Refining a nanobody against the ribonuclease VapC

The target was the bacterial ribonuclease VapC: MSGLKYILDTNIIIGLLKANPTAIALAESVRLDLGECAISQITRMELLGCKGISEAEESSIHQFLACCVVLMIDETVECEAIRFRKHSSLKLPDAIIAATAQVHNLNLLSLDERLVSQYERAVKDNR

The starting nanobody was: QVQLQESGGGLVQAGGSLRLSCKASGITVSKYLMTWYRQAPGKERELVALILVVGITLTVDSVKGRFTISRDNVQNTVYLEMNNLKPEDTAVYYCNANNSEEDAEYWGQGTQVTVSS

Folding the sequences together gives this model.
């Protein structure tokens, strides 16, 4: 529990599962330890709710998620997601991920540079 | 023809150690997400540990610190080192190989691990 450092979004997880070179480079740059990682409940919903995925792809997602800490969207996260929606251009799923990261004091790991930039800017503005 | 052959199971007293092996043929283990599962009688199969294509490993909380997954690309084999075994670790252990890009998933036949108190 107290060892969590990172929250992963959908794109970095898919990248790691598919051995995407950019995802690998990012994971290596922070010496990623999956035991220090969490995901948002919304990320689990996005991964498992994807239409048209193959059985092997769905199985790999389940395999990854079985080892992850899943952080639920509680009232505190909901309140912060609303703030992100009002004060940034983040779409709702991204606002939930950013709020979860902020509430749990986690670093956001994502291949979406726009999301990371908006999150980091928002964190600085709220301090 | 793809085969995953588990070995190394057996009977061990609580607190003991075992090393399971999963030797693959017909695939290259370094190109697959490799996972160990276990299934106790009357229970659903559950994931124990995995190693990603990139070599990052993960273990579930119930075995964290006691079990270690590893991969030997020269021998084309995945291992599960099991230490400080407990009676609740008693199960048939299965090796799984998954490559989502090729829509390919394979299972071994399993190896029995029995931990006596």
């Amino acid at each position: 529990m107290s060892g969590l450092k990172y929250i992963l979004d959908t794109n970095i997880i898919i990248g790691l599962l598919k051995a995407n070179p950019t995802a690998i480079a990012l994971a290596e740059s922070v010496r990623l330890d999956l035991g220090e990682c969490a995901i948002s409940q919304i990320t689990r919903m996005e991964l498992l709710g994807c239409k048209g995925i193959s059985e092997a792809e769905e199985s790999s997602i389940h395999q990854f998620l079985a080892c992850c800490v899943v952080l639920m969207i509680d009232e505190t996260v909901e309140c912060e997601a609303i703030r992100f929606r009002k004060h940034s251009s983040l779409k709702l799923p991204d606002a939930i991920i950013a709020a979860t990261a902020q509430v749990h004091n986690l670093n956001l790991l994502s291949l979406d540079e726009r999301l990371v930039s908006q999150y980091e800017r928002a964190v600085k503005d709220n301090r | 023809q793809v085969q995953l052959q588990e070995s190394g199971g057996g009977l061990v007293q609580a607190g003991g150690s075992l090393r399971l092996s999963c030797k693959a043929s017909g695939i290259t283990v370094s190109k697959y997400l490799m996972t160990w599962y276990r299934q106790a009688p009357g229970k659903e199969r559950e994931l124990v540990a995995l190693i990603l294509v990139v070599g990052i490993t993960l273990t579930v909380d119930s075995v964290k610190g006691r079990f270690t997954i590893s991969r030997d690309n020269v021998q084309n084999t995945v291992y599960l080192e099991m230490n400080n075994l407990k009676p609740e670790d008693t199960a048939v252990y299965y090796c799984n190989a998954n490559n989502s890009e090729e829509d390919a998933e394979y299972w071994g036949q399993g190896t029995q691990v029995t931990v006596s108190s």

The site was mostly helical. The target's Gln63 formed hydrogen bonds with the nanobody's Tyr37 and Asn96. CDR2 covered a hydrophobic patch of target residues Ala19, Ile24, Leu34, Phe64 and Cys67, while CDR3 met the more polar stretch from Ser54 to Ser59. Numbering runs sequentially along each chain, not by an antibody scheme. All structures and outcomes here were predicted, not measured.

Round 1 put isoleucine in place of Ser100, a CDR3 residue resting against the target's Glu57. Predicted binding was about unchanged, and serine stayed. Isoleucine additionally reached the target's Leu17, Lys18 and Ser60, so wider contact alone was not enough.

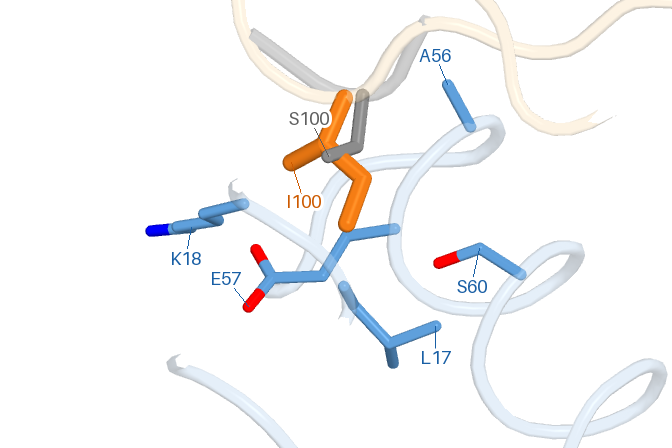
Isoleucine (orange) in place of Ser100 (gray), with target residues including Leu17, Lys18 and Glu57 (blue). These views use one predicted model apiece and draw its polar contacts as dashes; the text follows the consensus of the predictions, so the two can differ.

Round 2 combined isoleucine in place of Leu50 in CDR2 with lysine in place of Asp103 in CDR3. Leu50 had touched the target's Gln63 and Cys67, and Asp103 had hydrogen-bonded to its Ser54 and Ala56 backbone. The pair scored below the working design. Ile50 kept its partners, but Lys103 made neither hydrogen bond, a plausible cost despite a new bond from the nanobody's Thr35 to the target's Gln63.

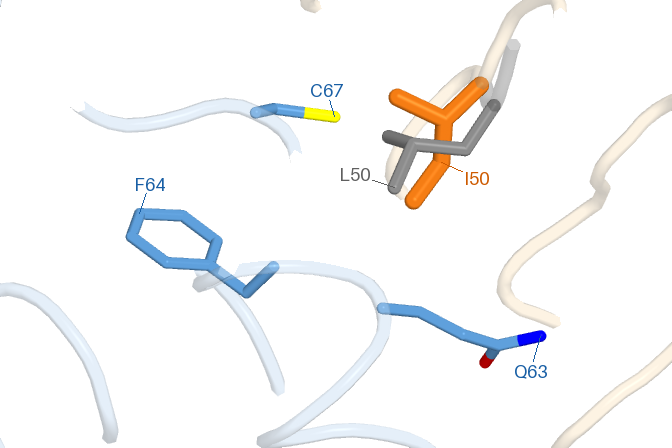
Isoleucine in place of Leu50, with target Gln63, Phe64 and Cys67.

Round 3 tried phenylalanine in place of Leu33, which lay in CDR1 against the target's Ser60 and Gln63. This was a predicted loss. The nanobody could not be placed reliably, perhaps because the ring was too bulky there.

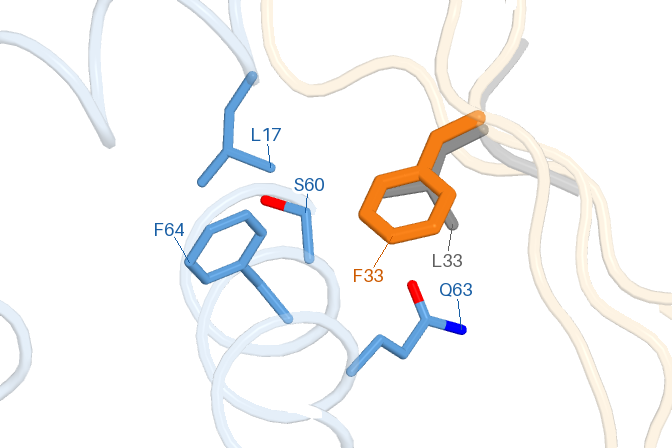
Phenylalanine in place of Leu33, with target Leu17, Ser60 and Gln63.

Round 4 placed phenylalanine at the position of CDR3's Asn98, which had touched the target's Ala56 and hydrogen-bonded to its backbone. The mutation was predicted to impair binding severely. No dependable structure emerged, though a rigid ring may have fitted poorly so near the helix.

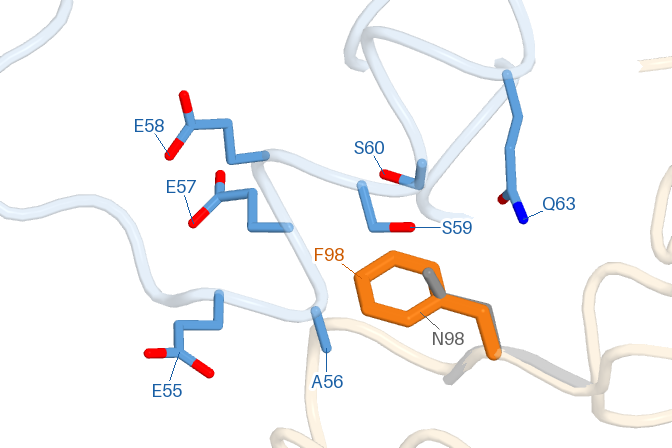
Phenylalanine in place of Asn98, overlaid on the earlier pose beside target Ala56, Ser59 and Ser60.

Round 5 tested isoleucine in place of Leu58, a CDR2 contact for the target's Leu34 and Cys67. It came out behind in the prediction, with an uncertain binding mode. Both side chains are equally large, so branching closer to the backbone was the likelier problem.

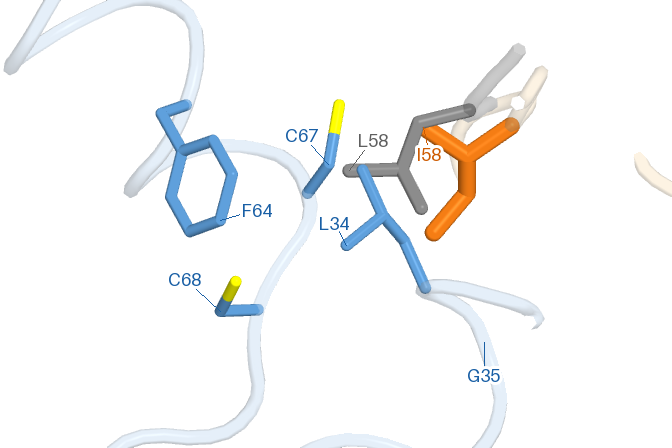
Isoleucine in place of Leu58, with target Leu34, Phe64 and Cys67.

Round 6 repeated that mutation and added serine in place of Thr35, a CDR1 residue that grazed the target's Gln63. The predicted loss was large, and the pose again uncertain. Since this exceeded the loss from Ile58 alone, threonine's methyl group may have helped support the interface.

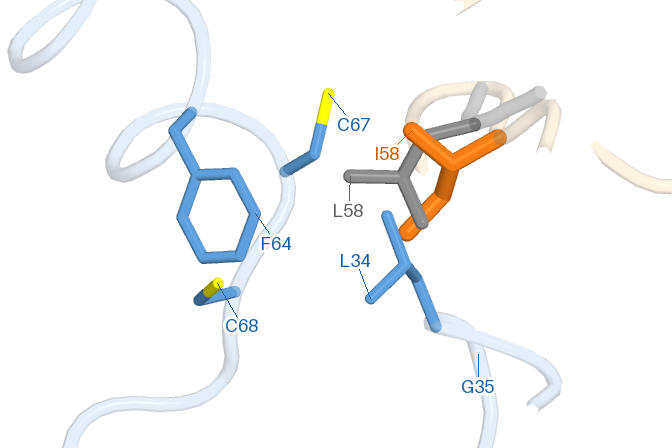
Isoleucine in place of Leu58, with target Leu34, Gly35 and Cys67.

Round 7 put histidine in place of Ser100, beside the target's Glu57. It was predicted to be harmful. Histidine added contacts with the target's Leu17 and Lys18, but the nanobody's Leu47 and Asn98 lost their packing against target Ala66 and Ala56, respectively. The ring may have shifted the fit.

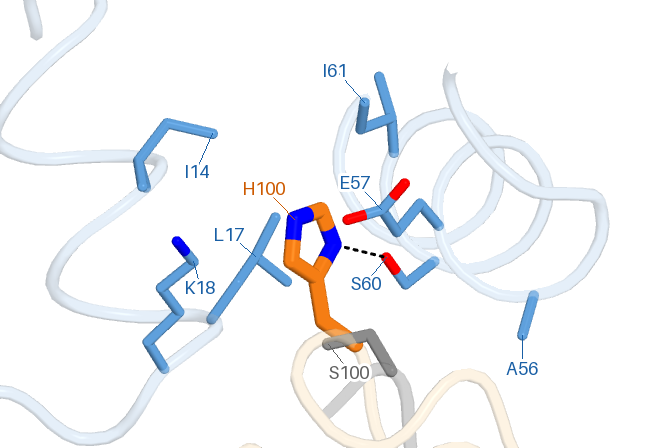
Histidine in place of Ser100, with target Leu17, Lys18 and Glu57.

Round 8 introduced lysine in place of Asn96, CDR3's hydrogen-bond partner for the target's Gln63. The variant scored far below the working design and had no trustworthy pose. A long, charged side chain probably could not reproduce the short amide's bond.

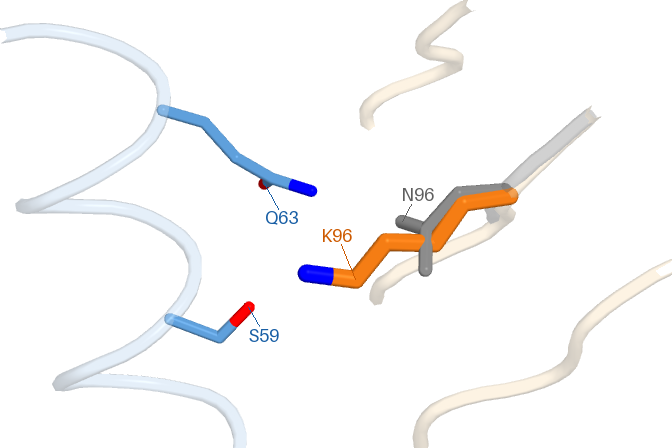
Lysine in place of Asn96, overlaid on the earlier pose beside target Ser59 and Gln63.

Round 9 paired leucine in place of Asn98 with glycine in place of Ser100, changing the contacts for the target's Ala56 and Glu57. A large predicted loss followed. Glycine may have loosened CDR3, but with two mutations and no reliable structure, neither could be blamed alone.

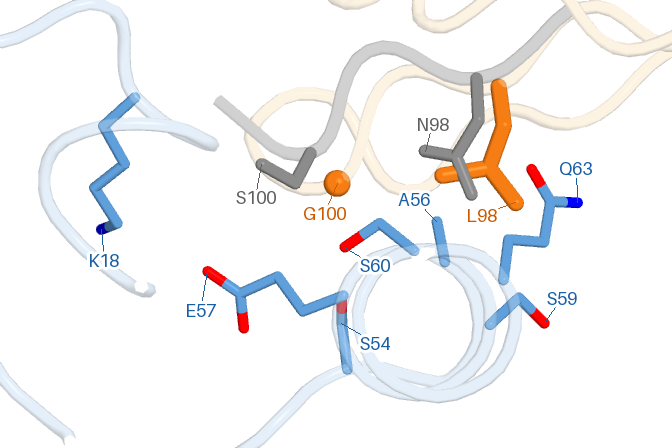
Leucine in place of Asn98 and glycine in place of Ser100, with target Ala56 and Glu57.

Round 10 put valine in place of Leu50 and leucine in place of Thr57, both in CDR2. Leu50 had met the target's Gln63 and Cys67, while Thr57 only brushed its Leu34. The pair was predicted to be roughly harmless and was not kept. Val50 lost Cys67 and Leu57 found no steady partner, but the nanobody's Leu58 gained the target's Phe64, possibly compensating.

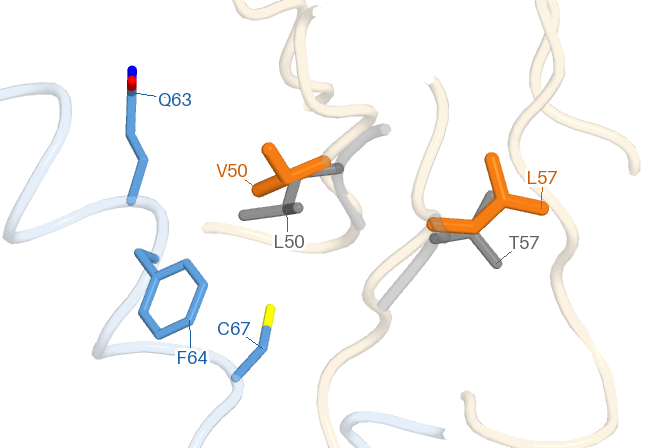
Valine in place of Leu50 and leucine in place of Thr57, with target Gln63, Phe64 and Cys67.

Round 11 tried proline in place of Val54, which touched the target's Ala19 and Ile24 from CDR2. It was predicted to improve binding and entered the working design. Proline retained only the Ile24 contact, so packing did not explain the gain. Its ring may have steadied the loop.

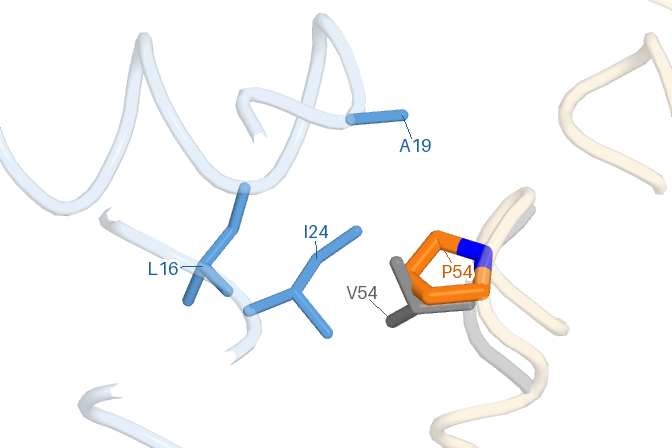
Proline in place of Val54, with target Leu16, Ala19 and Ile24.

Round 12 revisited isoleucine in place of Ser100, the neighbor of the target's Glu57, now with Pro54 present. It came out far behind in the prediction. Isoleucine met the target's Leu17, Glu57 and Ser60 but not Lys18. Meanwhile, the nanobody's Pro54 lost target Ile24, and its Val53 moved from target Ala19 to Ile24. The contrast with round 1 suggested that the two loops influenced each other's fit.

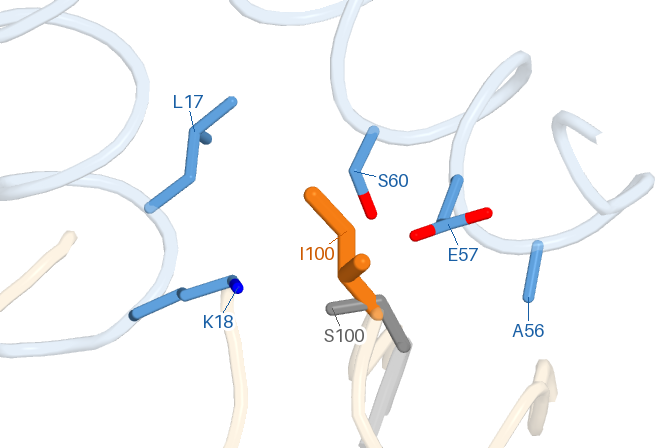
Isoleucine in place of Ser100, with target Leu17, Glu57 and Ser60.

Round 13 put isoleucine in place of both Leu33 and Ser100, and asparagine in place of Asp103. On the target, Leu33 had touched Ser60 and Gln63, Ser100 had met Glu57, and Asp103 had engaged Ser54 and the Ala56 backbone. The result was a predicted gain, and all three were carried forward. Ile33 made only glancing contact, Ile100 reached the target's Leu17, Lys18, Glu57 and Ser60, and Asn103 preserved the backbone hydrogen bond without a charge. One or both companion mutations apparently helped accommodate Ile100.

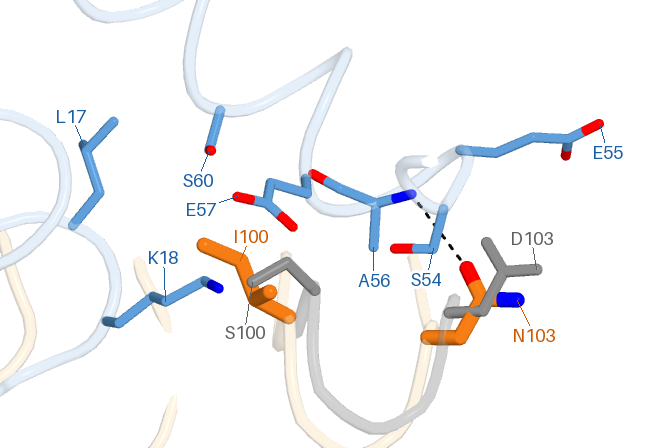
Isoleucine in place of Ser100 and asparagine in place of Asp103, with target Lys18, Ser54 and Ala56.

Round 14 combined arginine in place of Leu58 with leucine in place of both Asn103 and Ala104. Leu58 had covered the target's Leu34, Phe64 and Cys67, Asn103 had bonded to its Ala56 backbone, and Ala104 had skimmed that alanine. The set was predicted to be very harmful. Arg58 hydrogen-bonded to the Cys67 backbone but left Phe64, and both leucines merely brushed Ala56. Putting charge on a hydrophobic patch and losing the bond from position 103 could each have contributed.

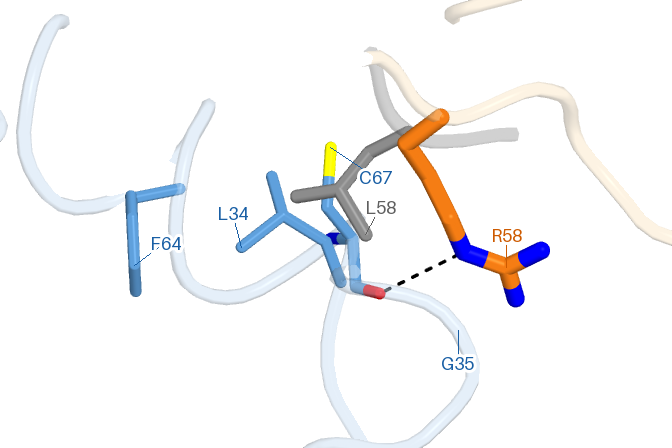
Arginine in place of Leu58, with target Leu34, Phe64 and Cys67.

Round 15 tested lysine in place of Asn103, the partner of the target's Ser54 and Ala56. It scored far below the working design. Lysine still touched Ser54 but lost the backbone hydrogen bond, echoing rounds 2 and 14 and suggesting that this bond mattered.

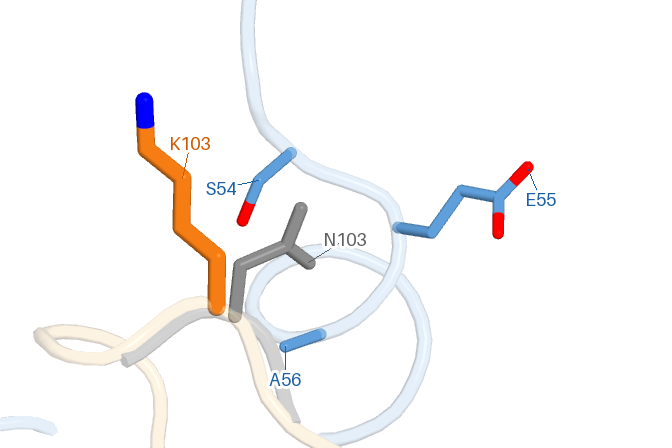
Lysine in place of Asn103, with target Ser54, Glu55 and Ala56.

Round 16 put leucine in place of both Ile56, a CDR2 contact for the target's Leu34, and Asn98, which bonded to the target's Ala56 backbone. The pair came out ahead in the prediction and was kept. Leu56 added the target's Leu16, and Leu98 lay along its Ala56, Ser59 and Ser60. Broader packing may have outweighed the loss of both Asn98's hydrogen bond and the one from nanobody Glu105 to target Ser59. Unlike in round 9, Leu98 had isoleucine rather than glycine at position 100, among other differences.

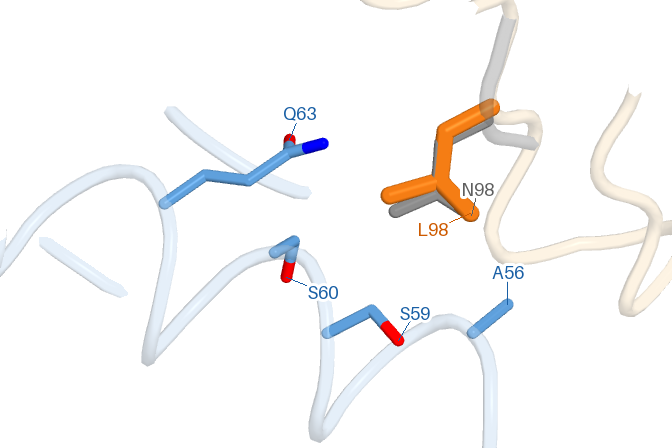
Leucine in place of Asn98, with target Ala56, Ser59 and Ser60.

This design, carrying Ile33, Pro54, Leu56, Leu98, Ile100 and Asn103, was the best overall, with a confidently modelled interface and a large predicted gain over the start: QVQLQESGGGLVQAGGSLRLSCKASGITVSKYIMTWYRQAPGKERELVALILVPGLTLTVDSVKGRFTISRDNVQNTVYLEMNNLKPEDTAVYYCNALNIEENAEYWGQGTQVTVSS

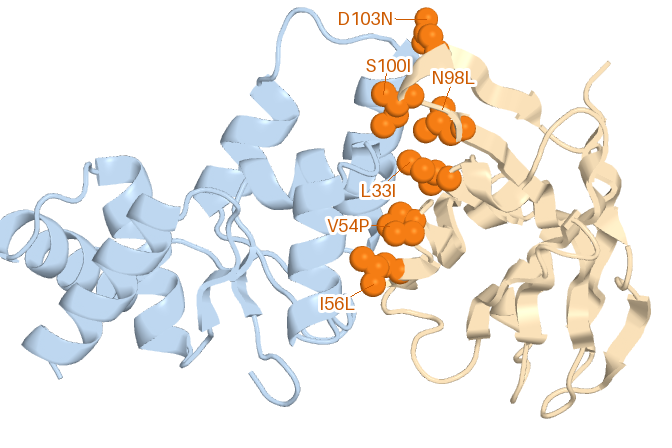
The final complex, with the target pale blue, the nanobody pale orange and the mutated side chains as orange spheres.

Against this target, the predictions favored aliphatic packing around a few polar anchors. The nanobody's Thr35, Tyr37 and Asn96 hydrogen-bonded to the target's Gln63, and a short polar residue at position 103 held the target's Ala56 backbone. In CDR2, proline at 54 and leucines at 52, 56 and 58 suited the hydrophobic patch. In CDR3, Leu98 and Ile100 covered the target's helical surface, but were favored only alongside other mutations. The predictions argued against aromatic rings at nanobody positions 33, 98 and 100, lysine at 96 or 103, and isoleucine at 58.